The target is 7-cyano-7-deazaguanine synthase from Desulforudis audaxviator.

Target sequence: MKGIVLLSGGLDSAVCLAFGVRSLEVALCLTADYGQLAAGREIAAAAALSAHYGIRHQVVELPFLREIDCSALTGRLGLPEPEEMELDDPVRSAETARQVWVPNRNGLLVNVAACYAEALGCERIIAGFNREEAQHFPDNSPQFLDAVNHSLAYSTLSGIRVISYTQQLDKAEIVALGQRLGLPWSLVWSCYRGGDEACGVCESCRRLERAKRSAGGVRV

Starting minibinder sequence: MVRSDAELLELMFEAGPRRDAERTRRLIAEYERAAAAGRERGEEGDVPEDIRFLRADLWVIERELAQ

The two are predicted to dock like this:
Amino acid sequence: MKGIVLLSGGLDSAVCLAFGVRSLEVALCLTADYGQLAAGREIAAAAALSAHYGIRHQVVELPFLREIDCSALTGRLGLPEPEEMELDDPVRSAETARQVWVPNRNGLLVNVAACYAEALGCERIIAGFNREEAQHFPDNSPQFLDAVNHSLAYSTLSGIRVISYTQQLDKAEIVALGQRLGLPWSLVWSCYRGGDEACGVCESCRRLERAKRSAGGVRV
Amino acid sequence: MVRSDAELLELMFEAGPRRDAERTRRLIAEYERAAAAGRERGEEGDVPEDIRFLRADLWVIERELAQ
């Protein structure tokens, strides 16, 4: 069984890579550059993670998403800076999610990965969808996973399927799984800003910091 | 039969290349027995967390088989 990992260098994709290398042959790690602010850092993190596991790494450029100019992740709009207590507020989280939403991003990325997967004889695309993000981003949901797999039954001749090892896990559980898998945490980059250091104030930084504290919490 | 934490960790990752729902359900049952024995001694270690990870992976496996 061979697979491709959609690798952004962030927590979820890195843990899915670490799990995937124990579950099947990872033939390629694929990173998309769609003009996101963090692109340089994401590519560098993904390259380092891929090298750590001895896997080929490729970057695919999708610059047209930046030209649409409809997301705080790619545009000139400011990134939201939610307080930690707002992360679980349904109204505030929905507002933040809309601001960082990139139209059809996971739909596009899965189909780009499917092109590589069919050409390389891979049967699986590994994505980093998770339970916490599925609450606010419908393109992380189990329903989206099912719908895209129904589509791939027609858009690929070889019957490629998307899987997400983290689908049922929240961020704290993903951090704990990464620790169990021996993930090299220094190679992970989750910040939306892509500066010299993680900004500490974007939603991604806030969720990761909270998850690290929770994963270091009560354990038997 | 109760296994050590080191044995359970080996079984968890060894199951990865041969992932199937029946094997995963058997591992969950074995880990649940280990957790129960550990609770009586106050020595569960990471076994309860491993059960959560095995159940999460069972969900993935069952979807992979639903073709």
């Amino acid at each position: 069984m061979k697979g491709i990992v959609l690798l952004s260098g962030g927590l979820d994709s890195a843990v899915c890579l670490a799990f995937g290398v124990r579950s099947l042959e990872v033939a390629l790690c694929l990173t998309a550059d769609y003009g996101q602010l963090a692109a340089g850092r994401e590519i560098a993190a993904a390259a380092a993670l891929s090298a750590h596991y001895g896997i080929r790494h490729q970057v695919v450029e999708l610059p047209f998403l930046r030209e649409i100019d409809c997301s705080a992740l790619t545009g000139r709009l400011g990134l939201p800076e939610p307080e930690e207590m707002e992360l679980d507020d349904p109204v505030r989280s929905a507002e933040t999610a809309r601001q960082v939403w990139v139209p059809n991003r996971n739909g596009l990325l899965v189909n780009v990965a499917a092109c590589y997967a069919e050409a390389l004889g891979c049967e699986r695309i590994i994505a980093g969808f998770n339970r916490e993000e599925a609450q606010h981003f419908p393109d992380n949901s189990p329903q989206f996973l099912d719908a895209v797999n129904h589509s791939l039954a027609y858009s690929t001749l070889s019957g490629i399927r998307v899987i997400s090892y983290t689908q049922q896990l929240d961020k704290a559980e993903i951090v704990a799984l990464g620790q169990r898998l021996g993930l090299p945490w220094s190679l992970v980059w989750s910040c939306y800003r892509g500066g010299d250091e993680a900004c500490g104030v974007c939603e991604s930084c806030r969720r990761l910091e909270r998850a690290k504290r929770s994963a270091g919490g009560v354990r038997v | 039969m109760v296994r050590s934490d080191a044995e359970l960790l080996e079984l968890m990752f060894e199951a990865g290349p041969r992932r199937d729902a029946e094997r995963t359900r058997r591992l969950i049952a074995e880990y649940e027995r280990a957790a129960a024995a550990g609770r009586e001694r106050g020595e569960e270690g990471d076994v309860p967390e491993d059960i959560r990870f095995l159940r999460a992976d069972l969900w993935v496996i069952e979807r992979e088989l639903a073709q």

Every structure and binding outcome here comes from prediction, and none from measurement.

## Round 1

What does D46W+E64H do to the starting binder?

Computed binding goes down sharply. Binder D46 originally forms salt bridges with target R180 and R219, while E64 pairs with target R124 and rests against I163. The variant cannot be placed reliably on the target. Removing acids that face arginines is a plausible cause, though the two changes cannot be judged separately.

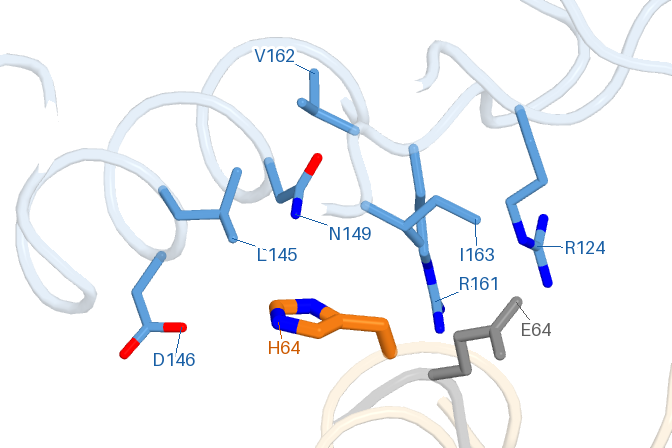
E64H is shown near target R124, R161 and I163, with the old side chain gray, the new one orange and target residues blue. The close-ups each come from a single predicted structure, whose polar contacts are dashed; the text follows the consensus of the predictions, so the two can differ.

## Round 2

How does the starting binder respond to F13A alone?

The predicted effect is strongly negative. The phenylalanine, in the binder's first helix, lies against target R22 and L181; with alanine, no dependable binding arrangement emerges. A methyl group probably cannot replace the ring's packing when nothing else compensates.

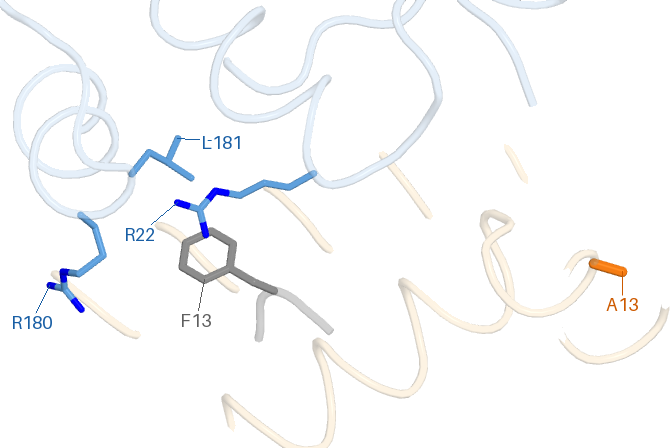
F13A is overlaid on the earlier pose, beside target R22, R180 and L181.

## Round 3

What follows from D46N+F53Y in the binder's third helix?

The modelled interface deteriorates. Neutral N46 gives up the salt bridges to target R180 and R219 and finds no lasting partner. Binder F53 sits against target E173, A176 and L177, whereas Y53 touches L169, E173, L177 and R180 and hydrogen bonds to the E173 backbone. The lost charge pairing may outweigh that new bond, or the hydroxyl may carry its own cost.

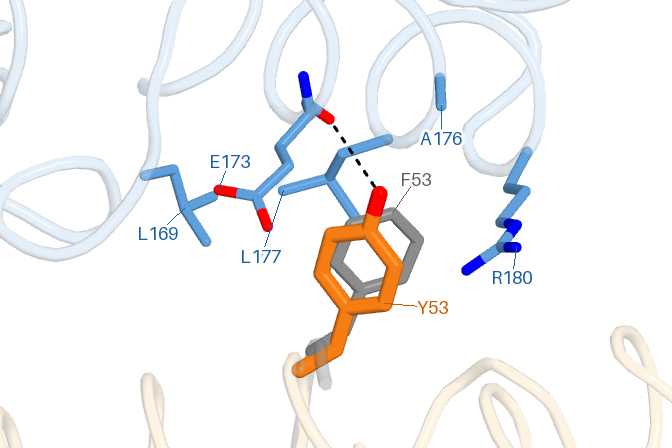
F53Y appears among target L169, E173, A176, L177 and R180.

## Round 4

How does F13A+G16M, in the first helix, compare with the start?

It is expected to hurt badly. Binder A13 meets target F19, R22 and S23, where F13 meets R22 and L181. M16 reaches target F19 and Y165 from a position previously without a steady partner.

Elsewhere, binder A56 and V60 lose target L169 and Y165. Binder E49 leaves target R180 and sits near the like-charged E173, although E64 gains a salt bridge to target R161. The first helix seems to gain contacts at the third helix's expense.

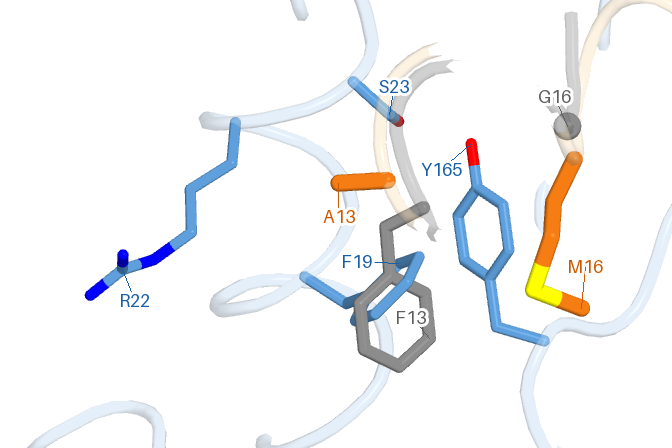
F13A+G16M is shown with target F19, R22, S23 and Y165, the old binder overlaid on the new pose.

## Round 5

What if the starting binder receives F13A+R19L?

Computed binding again goes far down. Before the change, binder R19, in a loop, only grazes target S23 and Y165; afterward, the binder's placement is uncertain. Leucine there apparently cannot make up for removing the F13 ring from target R22 and L181.

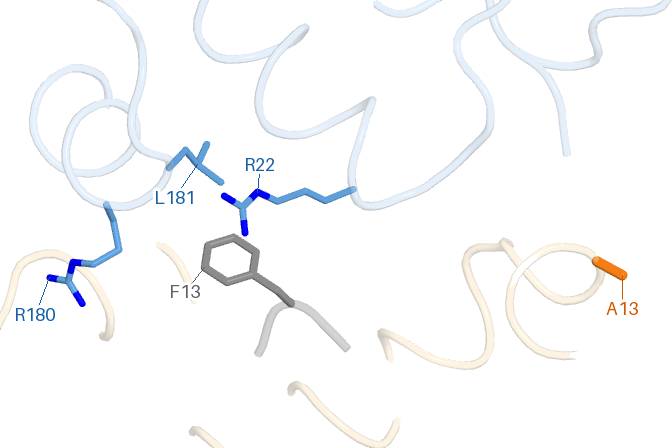
F13A is superimposed on the earlier pose near target R22, R180 and L181.

## Round 6

What comes of P48M+E64W in the third helix?

The predicted effect is heavily negative. Binder P48 has no consistent target contact, while E64 engages target R124 and I163. The variant yields no trustworthy pose. Tryptophan cannot keep the R124 salt bridge, which may explain the result, but replacing proline could also alter the helix.

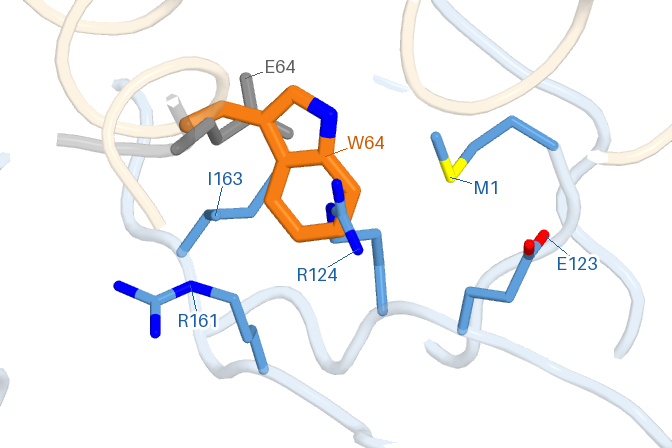
E64W is laid onto the earlier pose, near target R124, R161 and I163.

## Round 7

The start remains the best design so far. What does L9I do in its first helix?

Computed binding goes up. Binder L9 touches target R180, and I9 extends this to R22 and L181. Binder R19 also gains contact with target F19, while D46 stops packing against target R180. Isoleucine branches closer to the backbone, a shape that may better fit this patch of leucine and arginine carbon chains. L9I is carried forward.

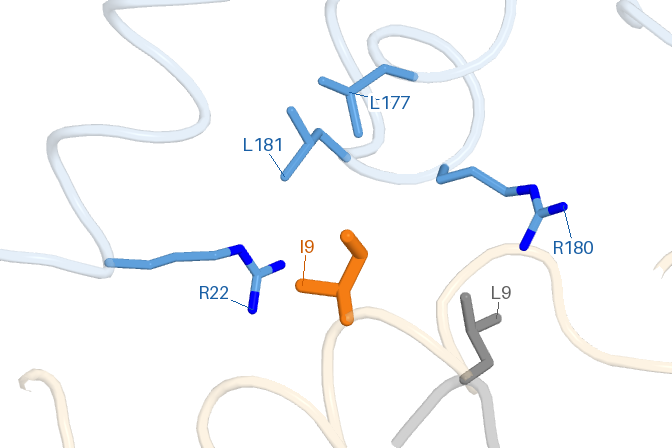
L9I is shown with target R22, R180 and L181, the old binder superimposed on the new pose.

## Round 8

With I9 in place, what is the effect of D5S?

The change is expected to hurt. Binder D5, in the first helix, rests against target R180, which serine hardly reaches. Binder I9 loses target R22 and L181, F13 trades target S23 for L181, and E10 gains a salt bridge to target R22. The longer, charged aspartate may help position this helix, and it stays.

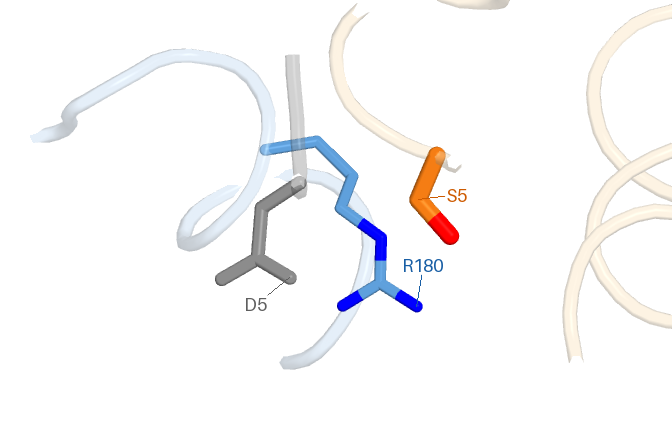
D5S appears beside target R180, with the old binder laid onto the new pose.

## Round 9

How does the best design so far take A56Y?

The modelled interface deteriorates severely. Binder A56, in the third helix, fits against target L169, and the tyrosine variant has no reliable pose. The site probably has room for a methyl group but not an aromatic ring.

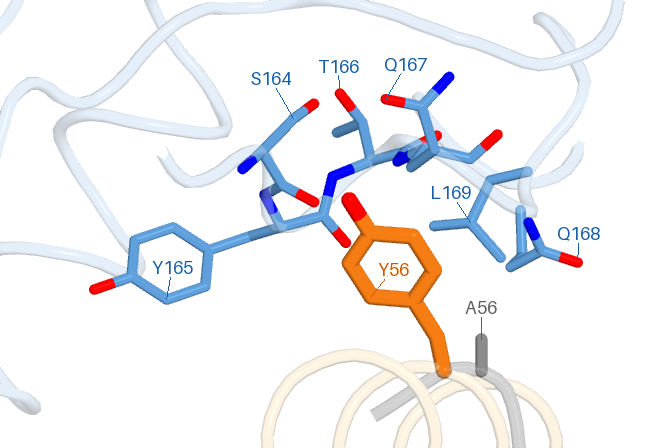
A56Y is overlaid on the earlier pose near target Y165, Q168 and L169.

## Round 10

What happens when G16A+D57F alters the first and third helices together?

Computed binding goes down steeply. Binder D57 only brushes target F19, whereas F57 presses against F19 and L177. A16 makes a faint contact with target F19 that glycine lacks.

Binder F13, R19 and E64 gain packing, but D5 loses target R180 and I9 loses target R22 and L181. With binder F13 already against target F19, another ring may crowd the area and shift the first helix. The pair is not kept.

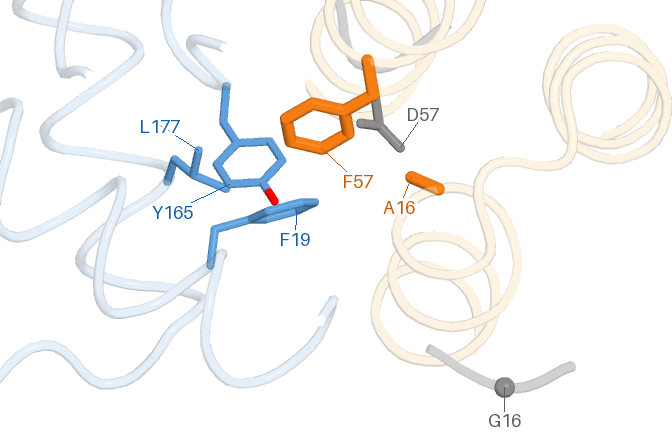
G16A+D57F is shown with target F19, Y165 and L177.

## Round 11

How does F13V+W59F play out?

This pair is expected to hurt greatly. Binder F13 covers target F19, R22 and S23, while W59, in the third helix, spans target P142, L145, Q167 and Q168. With both made smaller, the binder has no convincing placement. Lost packing is a likely reason, though either change could be responsible.

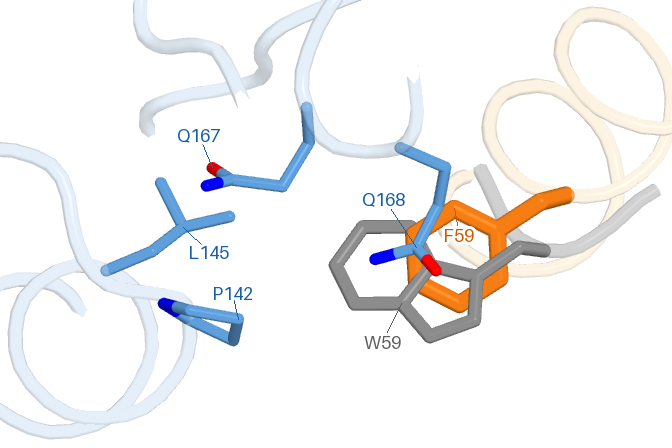
W59F is laid onto the earlier pose among target P142, L145, Q167 and Q168.

## Round 12

What about F53W+Q67N?

The predicted effect is sharply negative. Binder F53 nestles among target L169, E173, A176, L177 and R180, and the terminal Q67 leans on target R161. The variant's pose is too uncertain to show new contacts. Tryptophan may be too bulky here, although the shorter asparagine could also contribute.

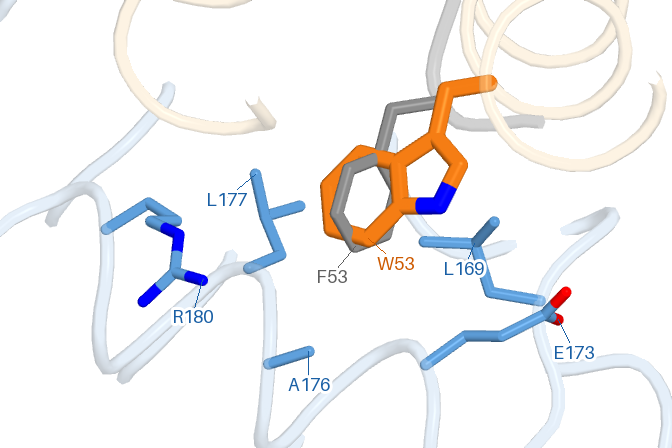
F53W appears with target L169, E173, A176, L177 and R180.

## Round 13

The best design so far still carries only L9I. What does adding F13A+D57F do?

The modelled interface improves. Binder F57 lies against target F19, Y165 and L177, a largely nonpolar patch that aspartate scarcely reaches. A13 keeps the contacts of F13 with target F19, R22 and S23 and adds a backbone hydrogen bond to S23. Binder D5 gains a salt bridge to target R180, although some packing is lost, including that of I9 against R180.

F13A without F57, and F57 alongside F13, both lower computed binding in earlier rounds. This suggests that the area around target F19 favors one binder ring, although those variants also differ at other positions. Both changes are carried forward.

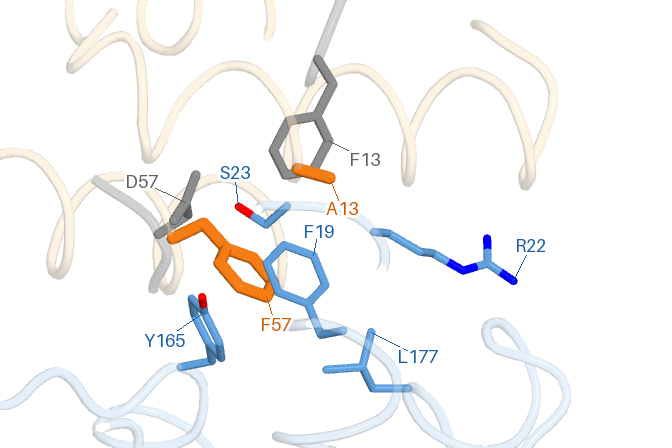
F13A+D57F is shown with target F19, R22, S23, Y165 and L177, the old binder overlaid on the new pose.

## Round 14

How does this design respond to G16A+P17A in the first helix?

Computed binding goes up. Binder A16 meets target F19, where glycine has no steady contact, and A17 settles against target S23, which proline only skims. Binder I9 regains target R180 and V60 gains target Y165, while A13 loses its hydrogen bond.

Alanine favors helices more than glycine or proline does, so a steadier helix may add to the closer packing. Neither change can be credited alone, and both are kept.

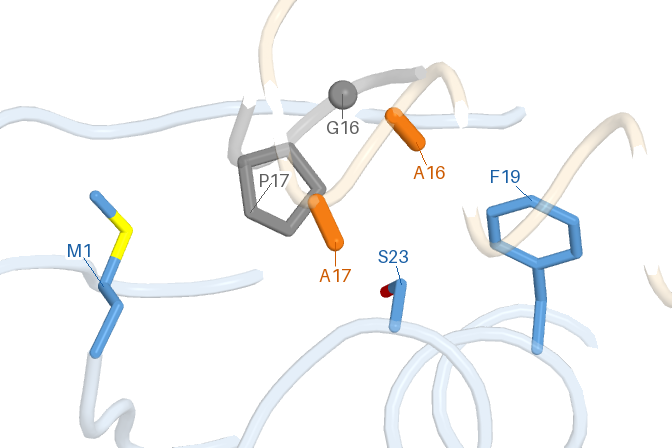
G16A+P17A appears beside target M1, F19 and S23.

## Round 15

What does R3Y+A35L do to the best design so far?

Computed binding is essentially unchanged. Binder position 3, in a loop, and position 35, in the second helix, have no persistent target contact before or after, which probably explains the result. Neither change is adopted.

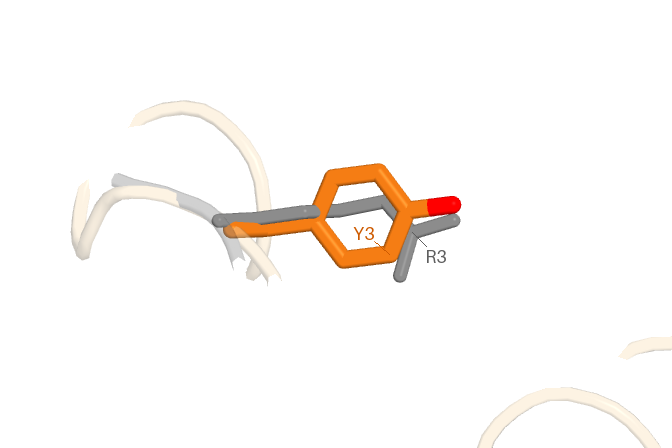
R3Y is shown with no target residue close enough to draw.

## What the target wants

The best design overall carries L9I+F13A+G16A+P17A+D57F. Its interface is confidently predicted, and its computed binding is far above the start's.

Final sequence: MVRSDAELIELMAEAAARRDAERTRRLIAEYERAAAAGRERGEEGDVPEDIRFLRAFLWVIERELAQ

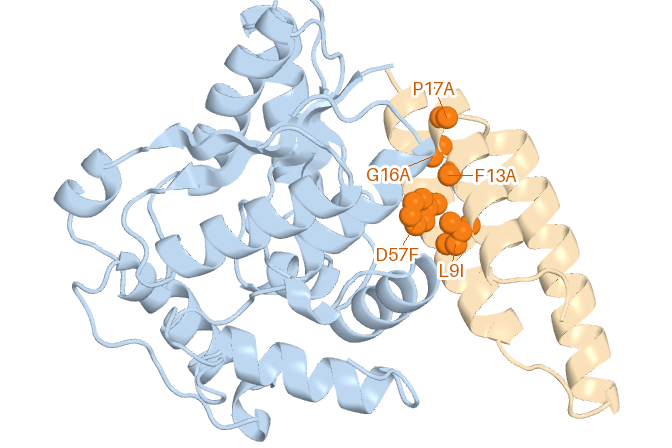
The final complex has the target in pale blue, the binder in pale orange and side chains that differ from the start as orange spheres.

The predictions favor a nonpolar core on the binder's third helix: F53 against target L169, A176 and L177; F57 against target F19, Y165 and L177; W59 against target P142, Q167 and Q168; and compact A56 and V60 against target L169 and Y165. On the first helix, they favor branched I9 against target R22, R180 and L181 and, with F57 present, alanines at 13, 16 and 17 facing target F19 and S23.

Complementary charges surround this modelled core. Binder D5, E49 and D50 pair with target R180, binder R52 with target E173, binder R63 with target D146, and binder E64 with target R124.

The predictions disfavor serine at binder position 5, tyrosine at 56, and phenylalanine at both or neither of 13 and 57. They also caution against removing the acids at 46 and 64, enlarging F53 or shrinking W59, though that evidence comes only from paired changes.